The target is an SCP domain-containing protein from Bacillota.

Target sequence: MNRRKMAGLAAALMLMTFALIHTHAALRRVPEGMKTEQGEWTTKSKKDKEKDEESWQQEMLDSVNAARKKAGVAPLELDKKVGKAAQLRANECKQSYDHTRPNGKKSKTALDDAGVSYSWWGENINEKQKTVQSTMQSWMESKGHKANILNEKYTKVGFGRAKDESGSYYWVQMFAKTK

Starting nanobody, numbered sequentially along the chain: QVQLQESGGGLVQAGGSLRLSCAASERTDDIYAMGWFRQGPGKEREFAAAIILIGGITYYADSVKGRFTISRDNDKNTVYLQMNSLKPDDTAVYYCAADDGGFGDGEFRERLYDYWGQGTQVTVSS

Co-folded model of the target and the binder:
């Protein structure tokens, strides 16, 4: 069971050896990070990070639109600028978890900063939840957050997620009726 | 800019009823929620009731739940607070407030409301 040469991957990560070796680290679900032949679990590539971002955002959109369909309201569309605003707000929530921004202005001004033209707006924020599913469940169990998700006036949505130094997540939905 | 005007305050005996009105200015098509806050003698201003205008979802402070009803009149851009079974502790200046965005869990937080009326006095005598 002395496995420094087989399992421990604290040193420079290596390309997978094809001749070898295998297994007990090989098949486990590893912590966050990426594998390559050398740095298999050191960092994710840009492509893999972009894919992960698209995946959770699509999962959240699907959950929002499933709830809206059950309520008989039209689906929302992801909007890149509303998404930029939501991501900015998620980053700000690491400093101050509040609908008032660190600069003292209301969260709607993040939509202004991202260049969104809108007539209706809303914001849902959440902290500490670890998955899209648990975050959506928490919002749908709250009368006010649910009211934002189901508001028929909105046409666009954007999502943000940030992780602080302690590993806690911050989640944002920004809603808008764009002009 | 939204301007709010309260009316309907006055003196009433304990156990009685009053109906407050809050009329919003003509520029209300971007108002998300309206609410009532109250400030009793020597007390901090506190939340009483709110309504999200789209869908009519209502919120009440525990101290007024079951006795107060908030409602709206779409034709007049007006919200109402029906106050029944009034107690001396309900004595306060009642303020109407309006909020232009959905916050999910902040509709009862006064600092998130941008627009405020001047207040109307309600006095409940024993």
């Amino acid at each position: 069971m002395n496995r420094r040469k087989m399992a421990g991957l604290a040193a420079a990560l290596m390309l997978m050896t094809f001749a070898l070796i295998h297994t007990h680290a090989a098949l486990r679900r590893v912590p966050e990070g990426m594998k390559t032949e050398q740095g298999e679990w050191t960092t994710k590539s840009k492509k893999d990070k972009e894919k992960d971002e698209e995946s959770w955002q699509q999962e959240m959109l699907d959950s929002v639109n499933a709830a809206r369909k059950k309520a008989g309201v039209a689906p929302l569309e992801l909007d890149k600028k509303v998404g930029k605003a939501a991501q900015l707000r998620a980053n700000e929530c690491k400093q101050s978890y509040d609908h008032t921004r660190p600069n003292g202005k209301k969260s709607k001004t993040a939509l202004d900063d991202a260049g969104v033209s809108y007539s209706w707006w809303g914001e849902n924020i959440n902290e500490k939840q670890k998955t899209v599913q648990s975050t959506m469940q928490s919002w749908m169990e709250s009368k006010g957050h649910k009211a934002n998700i189901l508001n028929e006036k909105y046409t666009k949505v954007g999502f943000g997620r940030a992780k602080d130094e302690s590993g806690s997540y911050y989640w944002v939905q920004m809603f808008a009726k764009t002009k | 800019q939204v301007q709010l005007q309260e009316s309907g305050g006055g003196l009433v005996q304990a156990g009685g009823s009053l109906r407050l009105s809050c009329a919003a200015s003509e520029r209300t098509d971007d108002i998300y929620a309206m609410g009532w806050f109250r400030q009793g003698p020597g007390k901090e201003r506190e939340f009483a009731a709110a309504i999200i205008l789209i869908g009519g979802i209502t919120y009440y402070a525990d101290s007024v739940k079951g006795r107060f009803t908030i409602s709206r009149d779409n034709d007049k851009n007006t919200v109402y607070l029906q106050m029944n079974s009034l107690k001396p502790d309900d004595t306060a200046v009642y303020y109407c407030a309006a909020d232009d965005g959905g916050f999910g869990d902040g509709e009862f937080r006064e600092r998130l409301y941008d627009y405020w009326g001047q207040g109307t006095q309600v006095t409940v005598s024993s």

Every structure and outcome here is computed, so nothing said about binding has been measured.

## Variant 1: G55A and L112Y

In the binder, G55 (CDR2) has no steady target contact, and L112 (CDR3) packs against the target's H99.

The variant comes out ahead in the prediction and becomes the working design. Y112 keeps the packing and adds a hydrogen bond to target D98, while A55 only grazes target A147. Tyrosine's polar tip is a plausible source of the gain, though the pose also shifts and binder Y32 loses its hydrogen bond to target N148.

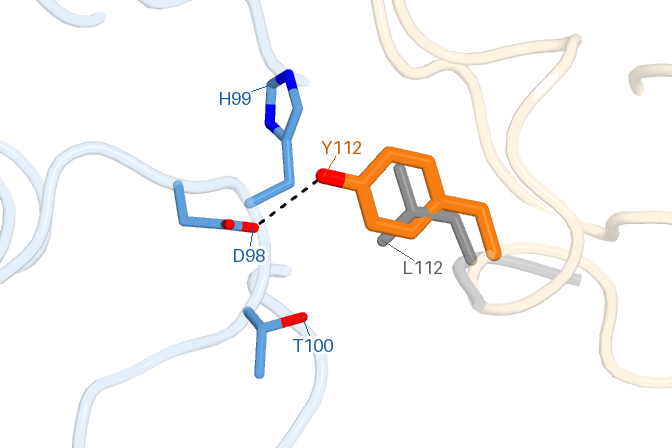
L112Y near target D98, H99 and T100, with the old side chain gray, the new one orange and target residues blue. Throughout, dashed lines are the polar contacts of just the one model drawn; the discussion ignores those that don't recur across predictions.

## Variant 2: I54S and F103P

Binder I54 (CDR2) rests against target K153, and F103 (CDR3) against H99, K106 and W121.

This pair falls far behind in the prediction. In a shifted pose, S54 hydrogen-bonds to target N151 and P103 packs only on H99. Both edits remove hydrophobic surface, and proline also constrains the backbone, so either could be responsible.

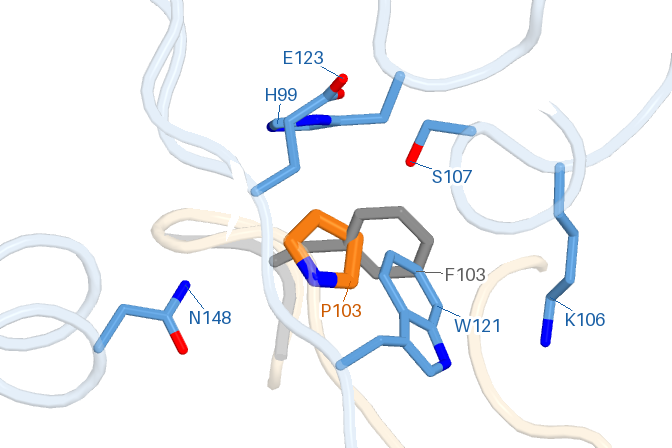
F103P with target H99, K106 and W121.

## Variant 3: D29Y and G102L

Binder D29 (CDR1) brushes target W120. G102 (CDR3) pairs its backbone with those of target W121 and E123 and hydrogen-bonds to N148.

The prediction puts this variant behind. Y29 still only brushes W120. L102 packs on N148, but the pose moves and the backbone bond to W121 disappears. A side chain may be hard to accommodate where the chains run so close.

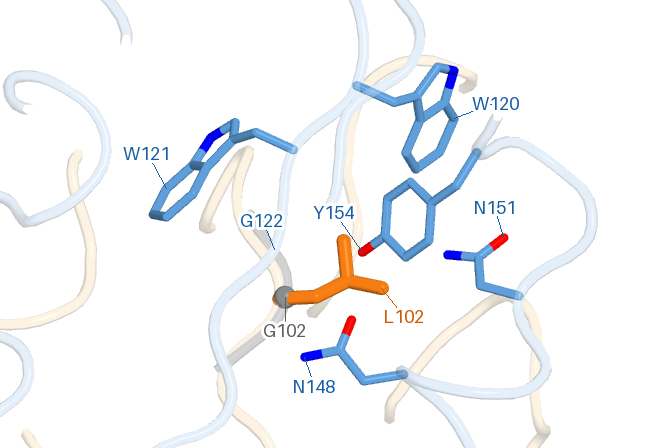
G102L with target W121, G122 and N148.

## Variant 4: D30S and F103L

Binder D30 (CDR1) lies at the edge of target W120, while F103 packs on H99, K106 and W121.

The variant comes out ahead in the prediction, and both edits join the working design. The pose shifts, with S30 packing on W120 and hydrogen-bonding to it and to the target's S119 backbone. L103 still packs on H99 and W121, and its backbone bonds to H99. A small, neutral serine may settle against the strand more easily than aspartate, but neither edit is tested alone.

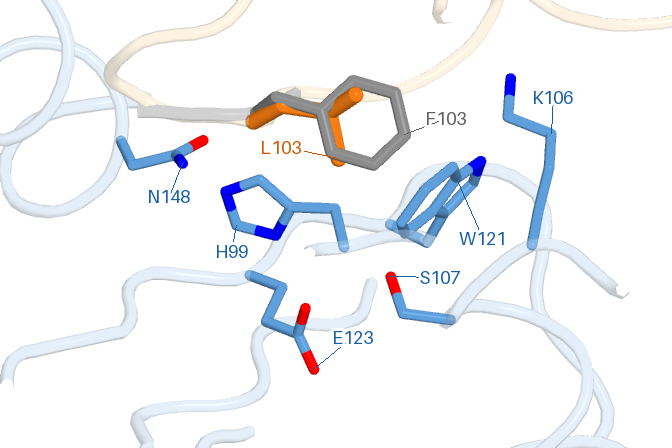
F103L with target H99, K106 and W121.

## Variant 5: Y32F and G102E

Binder Y32 (CDR1) loosely borders target W120, G144, A147, N148, N151 and Y154. G102 makes its backbone bonds to W121, E123 and N148.

Together the edits land far behind in the prediction. F32 remains peripheral. E102 forms a salt bridge with target K106 and packs on W121, but the glycine's backbone bonds vanish, as does binder T58's bond to target K143. The new charge pair seems a poor trade for that network.

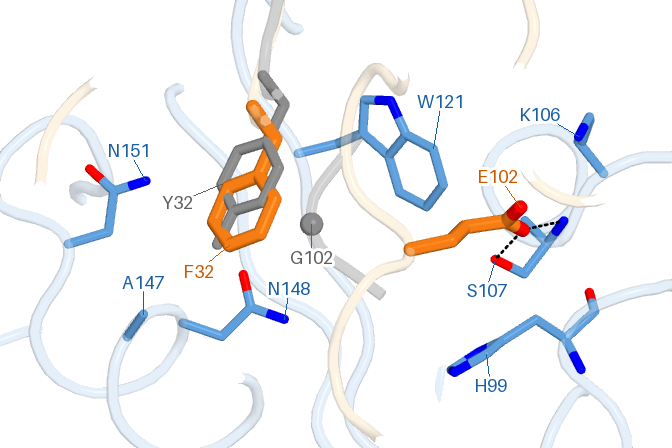
G102E and Y32F with target K106, W121, N148 and N151.

## Variant 6: G102Y and D114E

Binder G102 bonds through its backbone to target W121, E123 and N148. D114 (CDR3) packs against K106 and forms a salt bridge with it.

In the prediction, this one finishes far behind. Yet Y102 keeps the backbone bonds, packs on target A147 and N148, and hydrogen-bonds to the G144 backbone. E114 retains the salt bridge and loses only the packing. The contacts do not explain so large a drop.

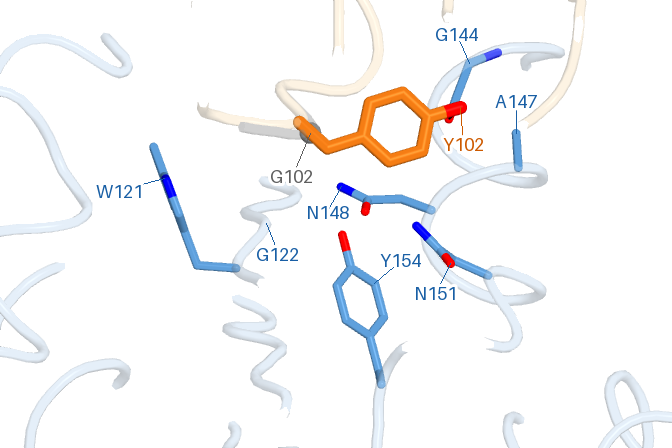
G102Y with target W121, G144, A147 and N148.

## Variant 7: Y32N and L103I

Binder Y32 makes only glancing contacts around target W120 and N148. L103 packs on H99 and W121, with a backbone bond to H99.

The prediction has this variant about level, so the working design stands. N32 packs on W120 and hydrogen-bonds to target N151 and the W121 backbone. I103 keeps the packing without the backbone bond. Elsewhere, binder D105 gains a bond to target S142 while binder D100 loses one to W121. Gains and losses may simply cancel.

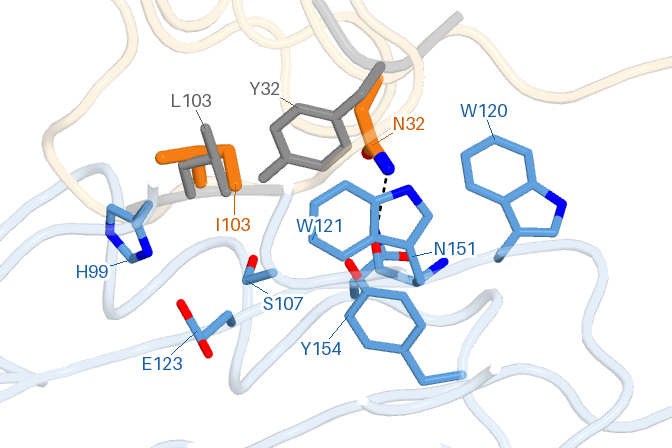
L103I and Y32N with target H99, W120, W121 and N151.

## Variant 8: G104A and Y112W

Binder G104 (CDR3) shares a backbone hydrogen bond with target H145. Y112 packs on H99 and hydrogen-bonds to its backbone and to D98.

These edits come out behind in the prediction. A104 packs on target G144 and H145 but loses the backbone bond. W112 stays on H99 and gains a backbone bond to K106, while giving up the tyrosine's hydrogen bonds. Extra bulk apparently does not replace well-placed polar contacts.

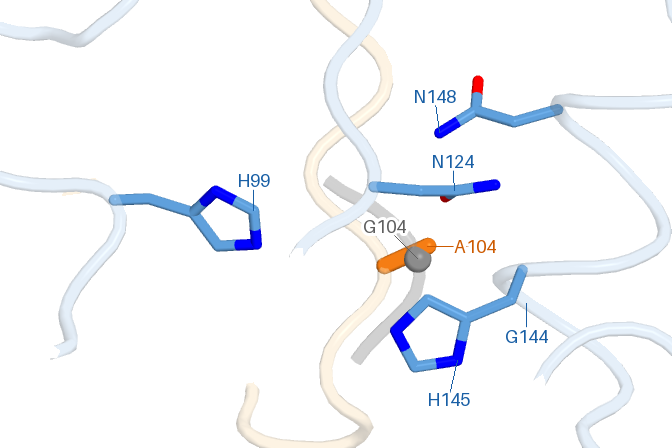
G104A with target G144, H145 and N148.

## Variant 9: R111E and Y112G

Binder R111 (CDR3) forms a salt bridge with target D98, and its neighbor Y112 engages both D98 and H99.

The result is far behind in the prediction. E111 makes only a backbone bond to target K106, which G112 hardly reaches. Binder D100 also loses its K106 salt bridge and its bond to W121. Reversing the charge near D98 while deleting the ring probably unseats this stretch of the loop.

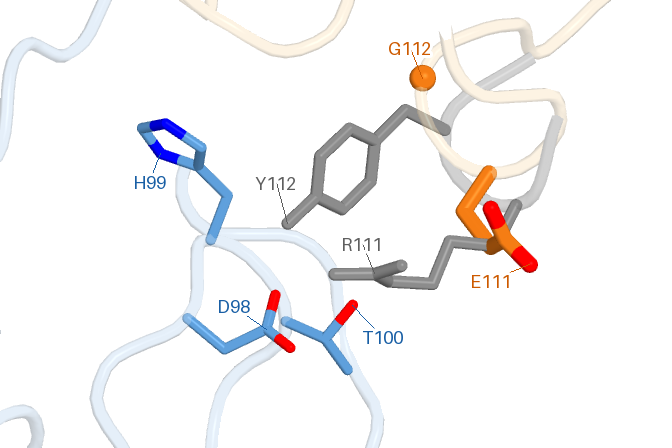
Y112G and R111E with target D98, H99 and T100.

## Variant 10: G101A and Y112F

Binder G101 (CDR3) skims target W121. Y112 lies against H99, hydrogen-bonded to its backbone and to D98.

The prediction leaves this pair far behind. A101 packs on W121, and F112 keeps the H99 packing but makes no hydrogen bonds. Since phenylalanine lacks only the hydroxyl, that group looks important, although the added methyl at 101 could also restrict the loop.

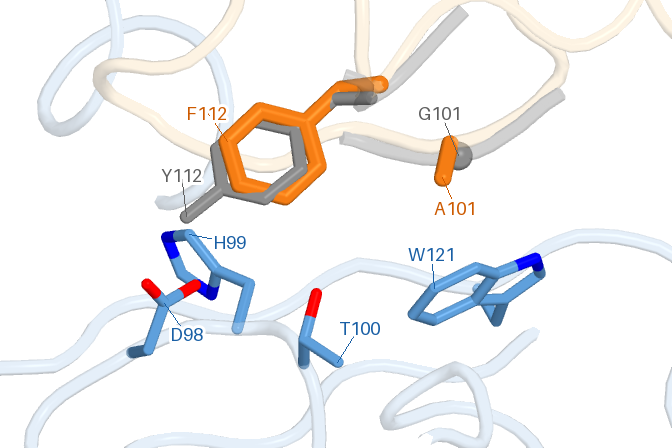
Y112F and G101A with target D98, H99 and W121.

## Variant 11: Y32D and D100T

Binder Y32 sits loosely near target W120 and N148. D100 (CDR3) forms salt bridges with K106 and K108, plus a backbone bond to W121.

The predicted standing is essentially unchanged, and neither edit is kept. D32 remains marginal, and T100 only grazes K108 and W121. Those salt bridges may be worth less than they appear, perhaps because water competes for the charges, or D32 may compensate in a way the contacts do not show.

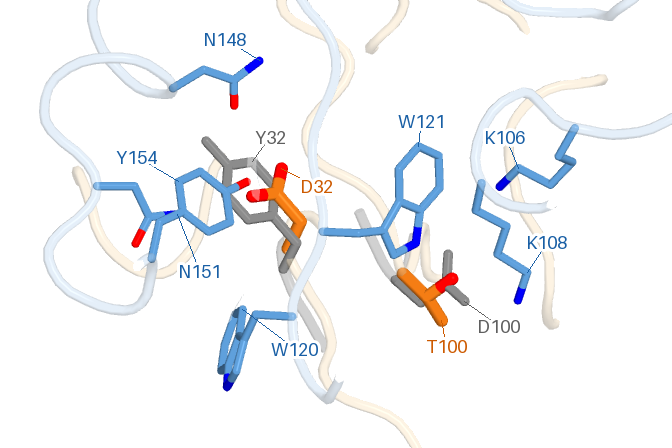
D100T and Y32D with target K106, K108, W120 and W121.

## Variant 12: E107A and F108P

Binder E107 and F108 both lie in CDR3, and neither holds a steady contact with the target.

This variant moves ahead in the prediction and becomes the working design. The new residues make no steady contact either. However, binder D100 now packs on target W121, and binder D105 hydrogen-bonds to S142 and the G144 backbone. The effect is probably indirect, with proline perhaps steadying a loop shape that presents these residues well.

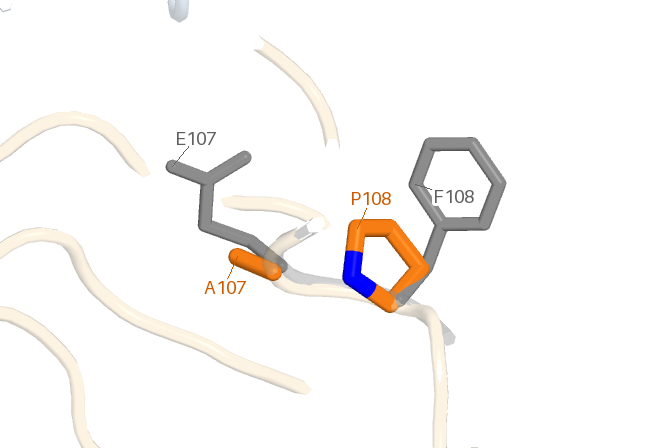
E107A and F108P, with no target residue close enough to draw.

## Variant 13: G102R and D105Y

Binder G102 supplies backbone bonds to target W121, E123 and N148. D105 (CDR3) hydrogen-bonds to S142 and the G144 backbone and packs on H145.

The pair ends up far behind in the prediction. No reliable binding arrangement emerges, so new contacts cannot be assigned. Two bulky residues may be more than this closely fitted loop can take.

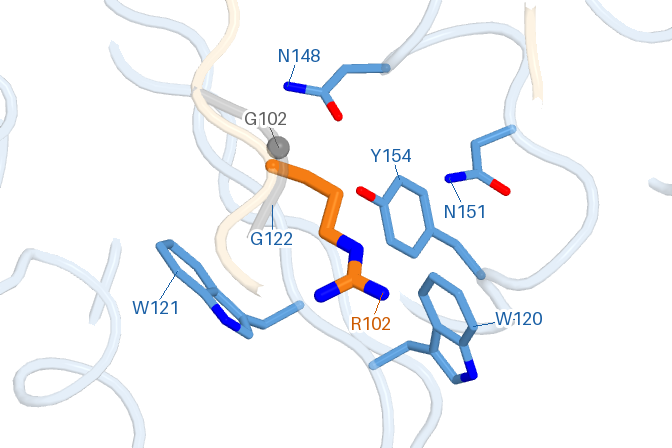
G102R with target W121, G122 and N148.

## Variant 14: D100L and D105Y

Binder D100 pairs with target K106 and K108, and both bonds to and packs on W121. D105 engages S142, G144 and H145.

Here the variant comes out behind in the prediction. L100 and Y105 only skim their neighbors. Binder G104 gains backbone bonds to target H99 and H145, but L103 loses its bond to H99 and Y112 its bond to D98. These larger, less polar side chains seem to disturb the loop without packing well themselves.

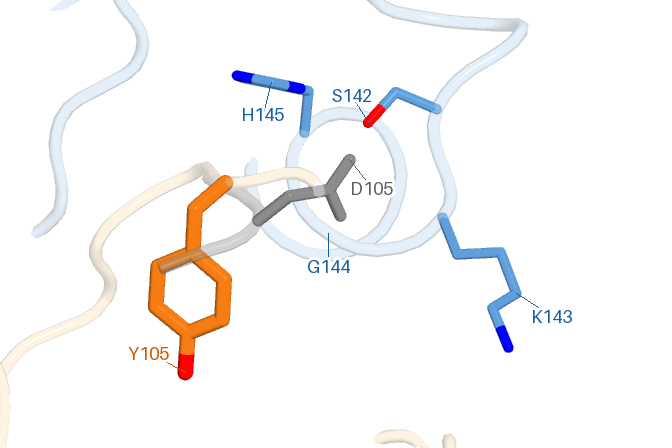
D105Y with target S142, G144 and H145.

## Variant 15: S30N and D105N

Binder S30 packs on target W120 and bonds to the S119 backbone. D105 contacts S142, G144 and H145.

The prediction shows a near tie, leaving the working design unchanged. N30 only brushes the strand, and N105 hydrogen-bonds to target H99 instead of the aspartate's partners. Binder G104 gains a backbone bond with target H145, while L103 loses its bond to H99. Small size and polarity may matter more than charge at 105.

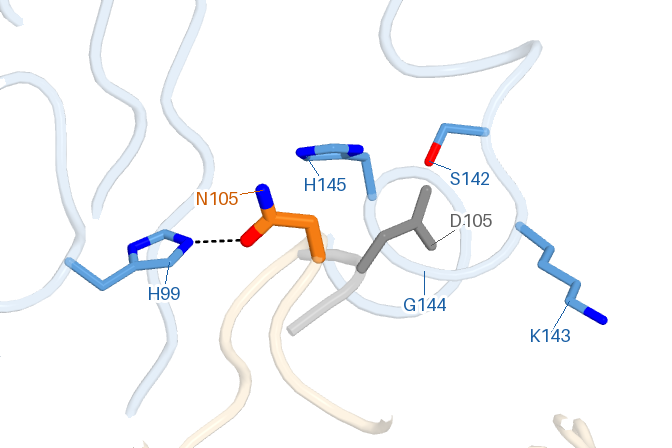
D105N with target H99, S142, G144 and H145.

## Variant 16: Y32L and D105L

In the working design, Y32 now packs on target W120 and hydrogen-bonds to N148. D105 bonds to S142 and G144 and rests on H145.

With both leucines, the design drops far behind in the prediction. L32 keeps the W120 packing and L105 packs on target H99, but the old hydrogen bonds are gone. Leucine cannot make them with its side chain, which probably costs more than the packing returns.

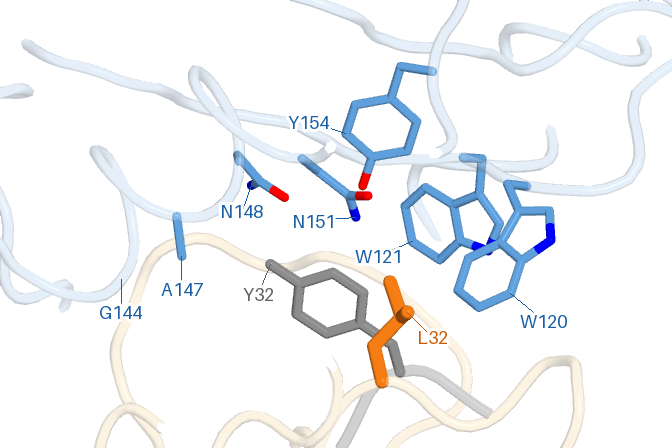
Y32L with target W120, N148 and N151.

## What the predictions favor

The best design is variant 12, which carries D30S, G55A, F103L, E107A, F108P and L112Y and comes out far ahead of the start in the prediction.

Final sequence: QVQLQESGGGLVQAGGSLRLSCAASERTDSIYAMGWFRQGPGKEREFAAAIILIAGITYYADSVKGRFTISRDNDKNTVYLQMNSLKPDDTAVYYCAADDGGLGDGAPRERYYDYWGQGTQVTVSS

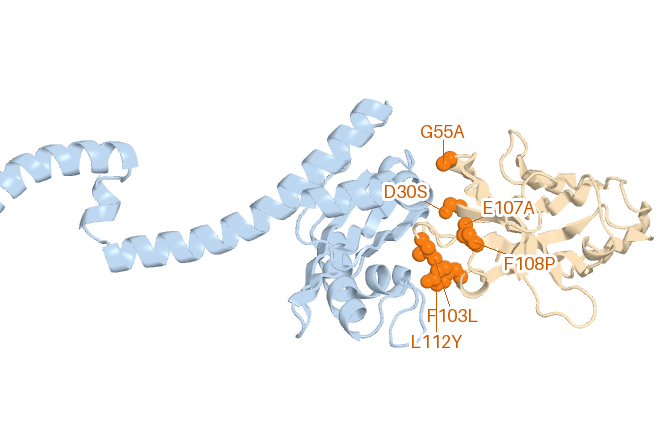
The final complex, with the target pale blue, the binder pale orange and the changed side chains as orange spheres.

The predictions favor a CDR3 that lays its backbone against target W121 and E123, with glycine at binder 102 and a hydrophobic residue such as leucine at 103, between target H99 and W121. Target D98 and H99 suit the binder's R111 and Y112, including the tyrosine hydroxyl. Binder 105 does best small and polar. Binder D99, D100 and D114 meet target K106, though D100 appears replaceable in one pairing.

Outside CDR3, binder S30 and Y32 cover target W120, with other polar residues tolerated at both positions. Binder I54 packs on target K153, and I57 to Y59 hold K143.

The changes to avoid are side chains at binder 102, bulky residues at 105, proline at 103 and loss of Y112, with added methyls at 101 and 104 also suspect. Since every edit comes paired with another, these preferences are inferences from the overall pattern.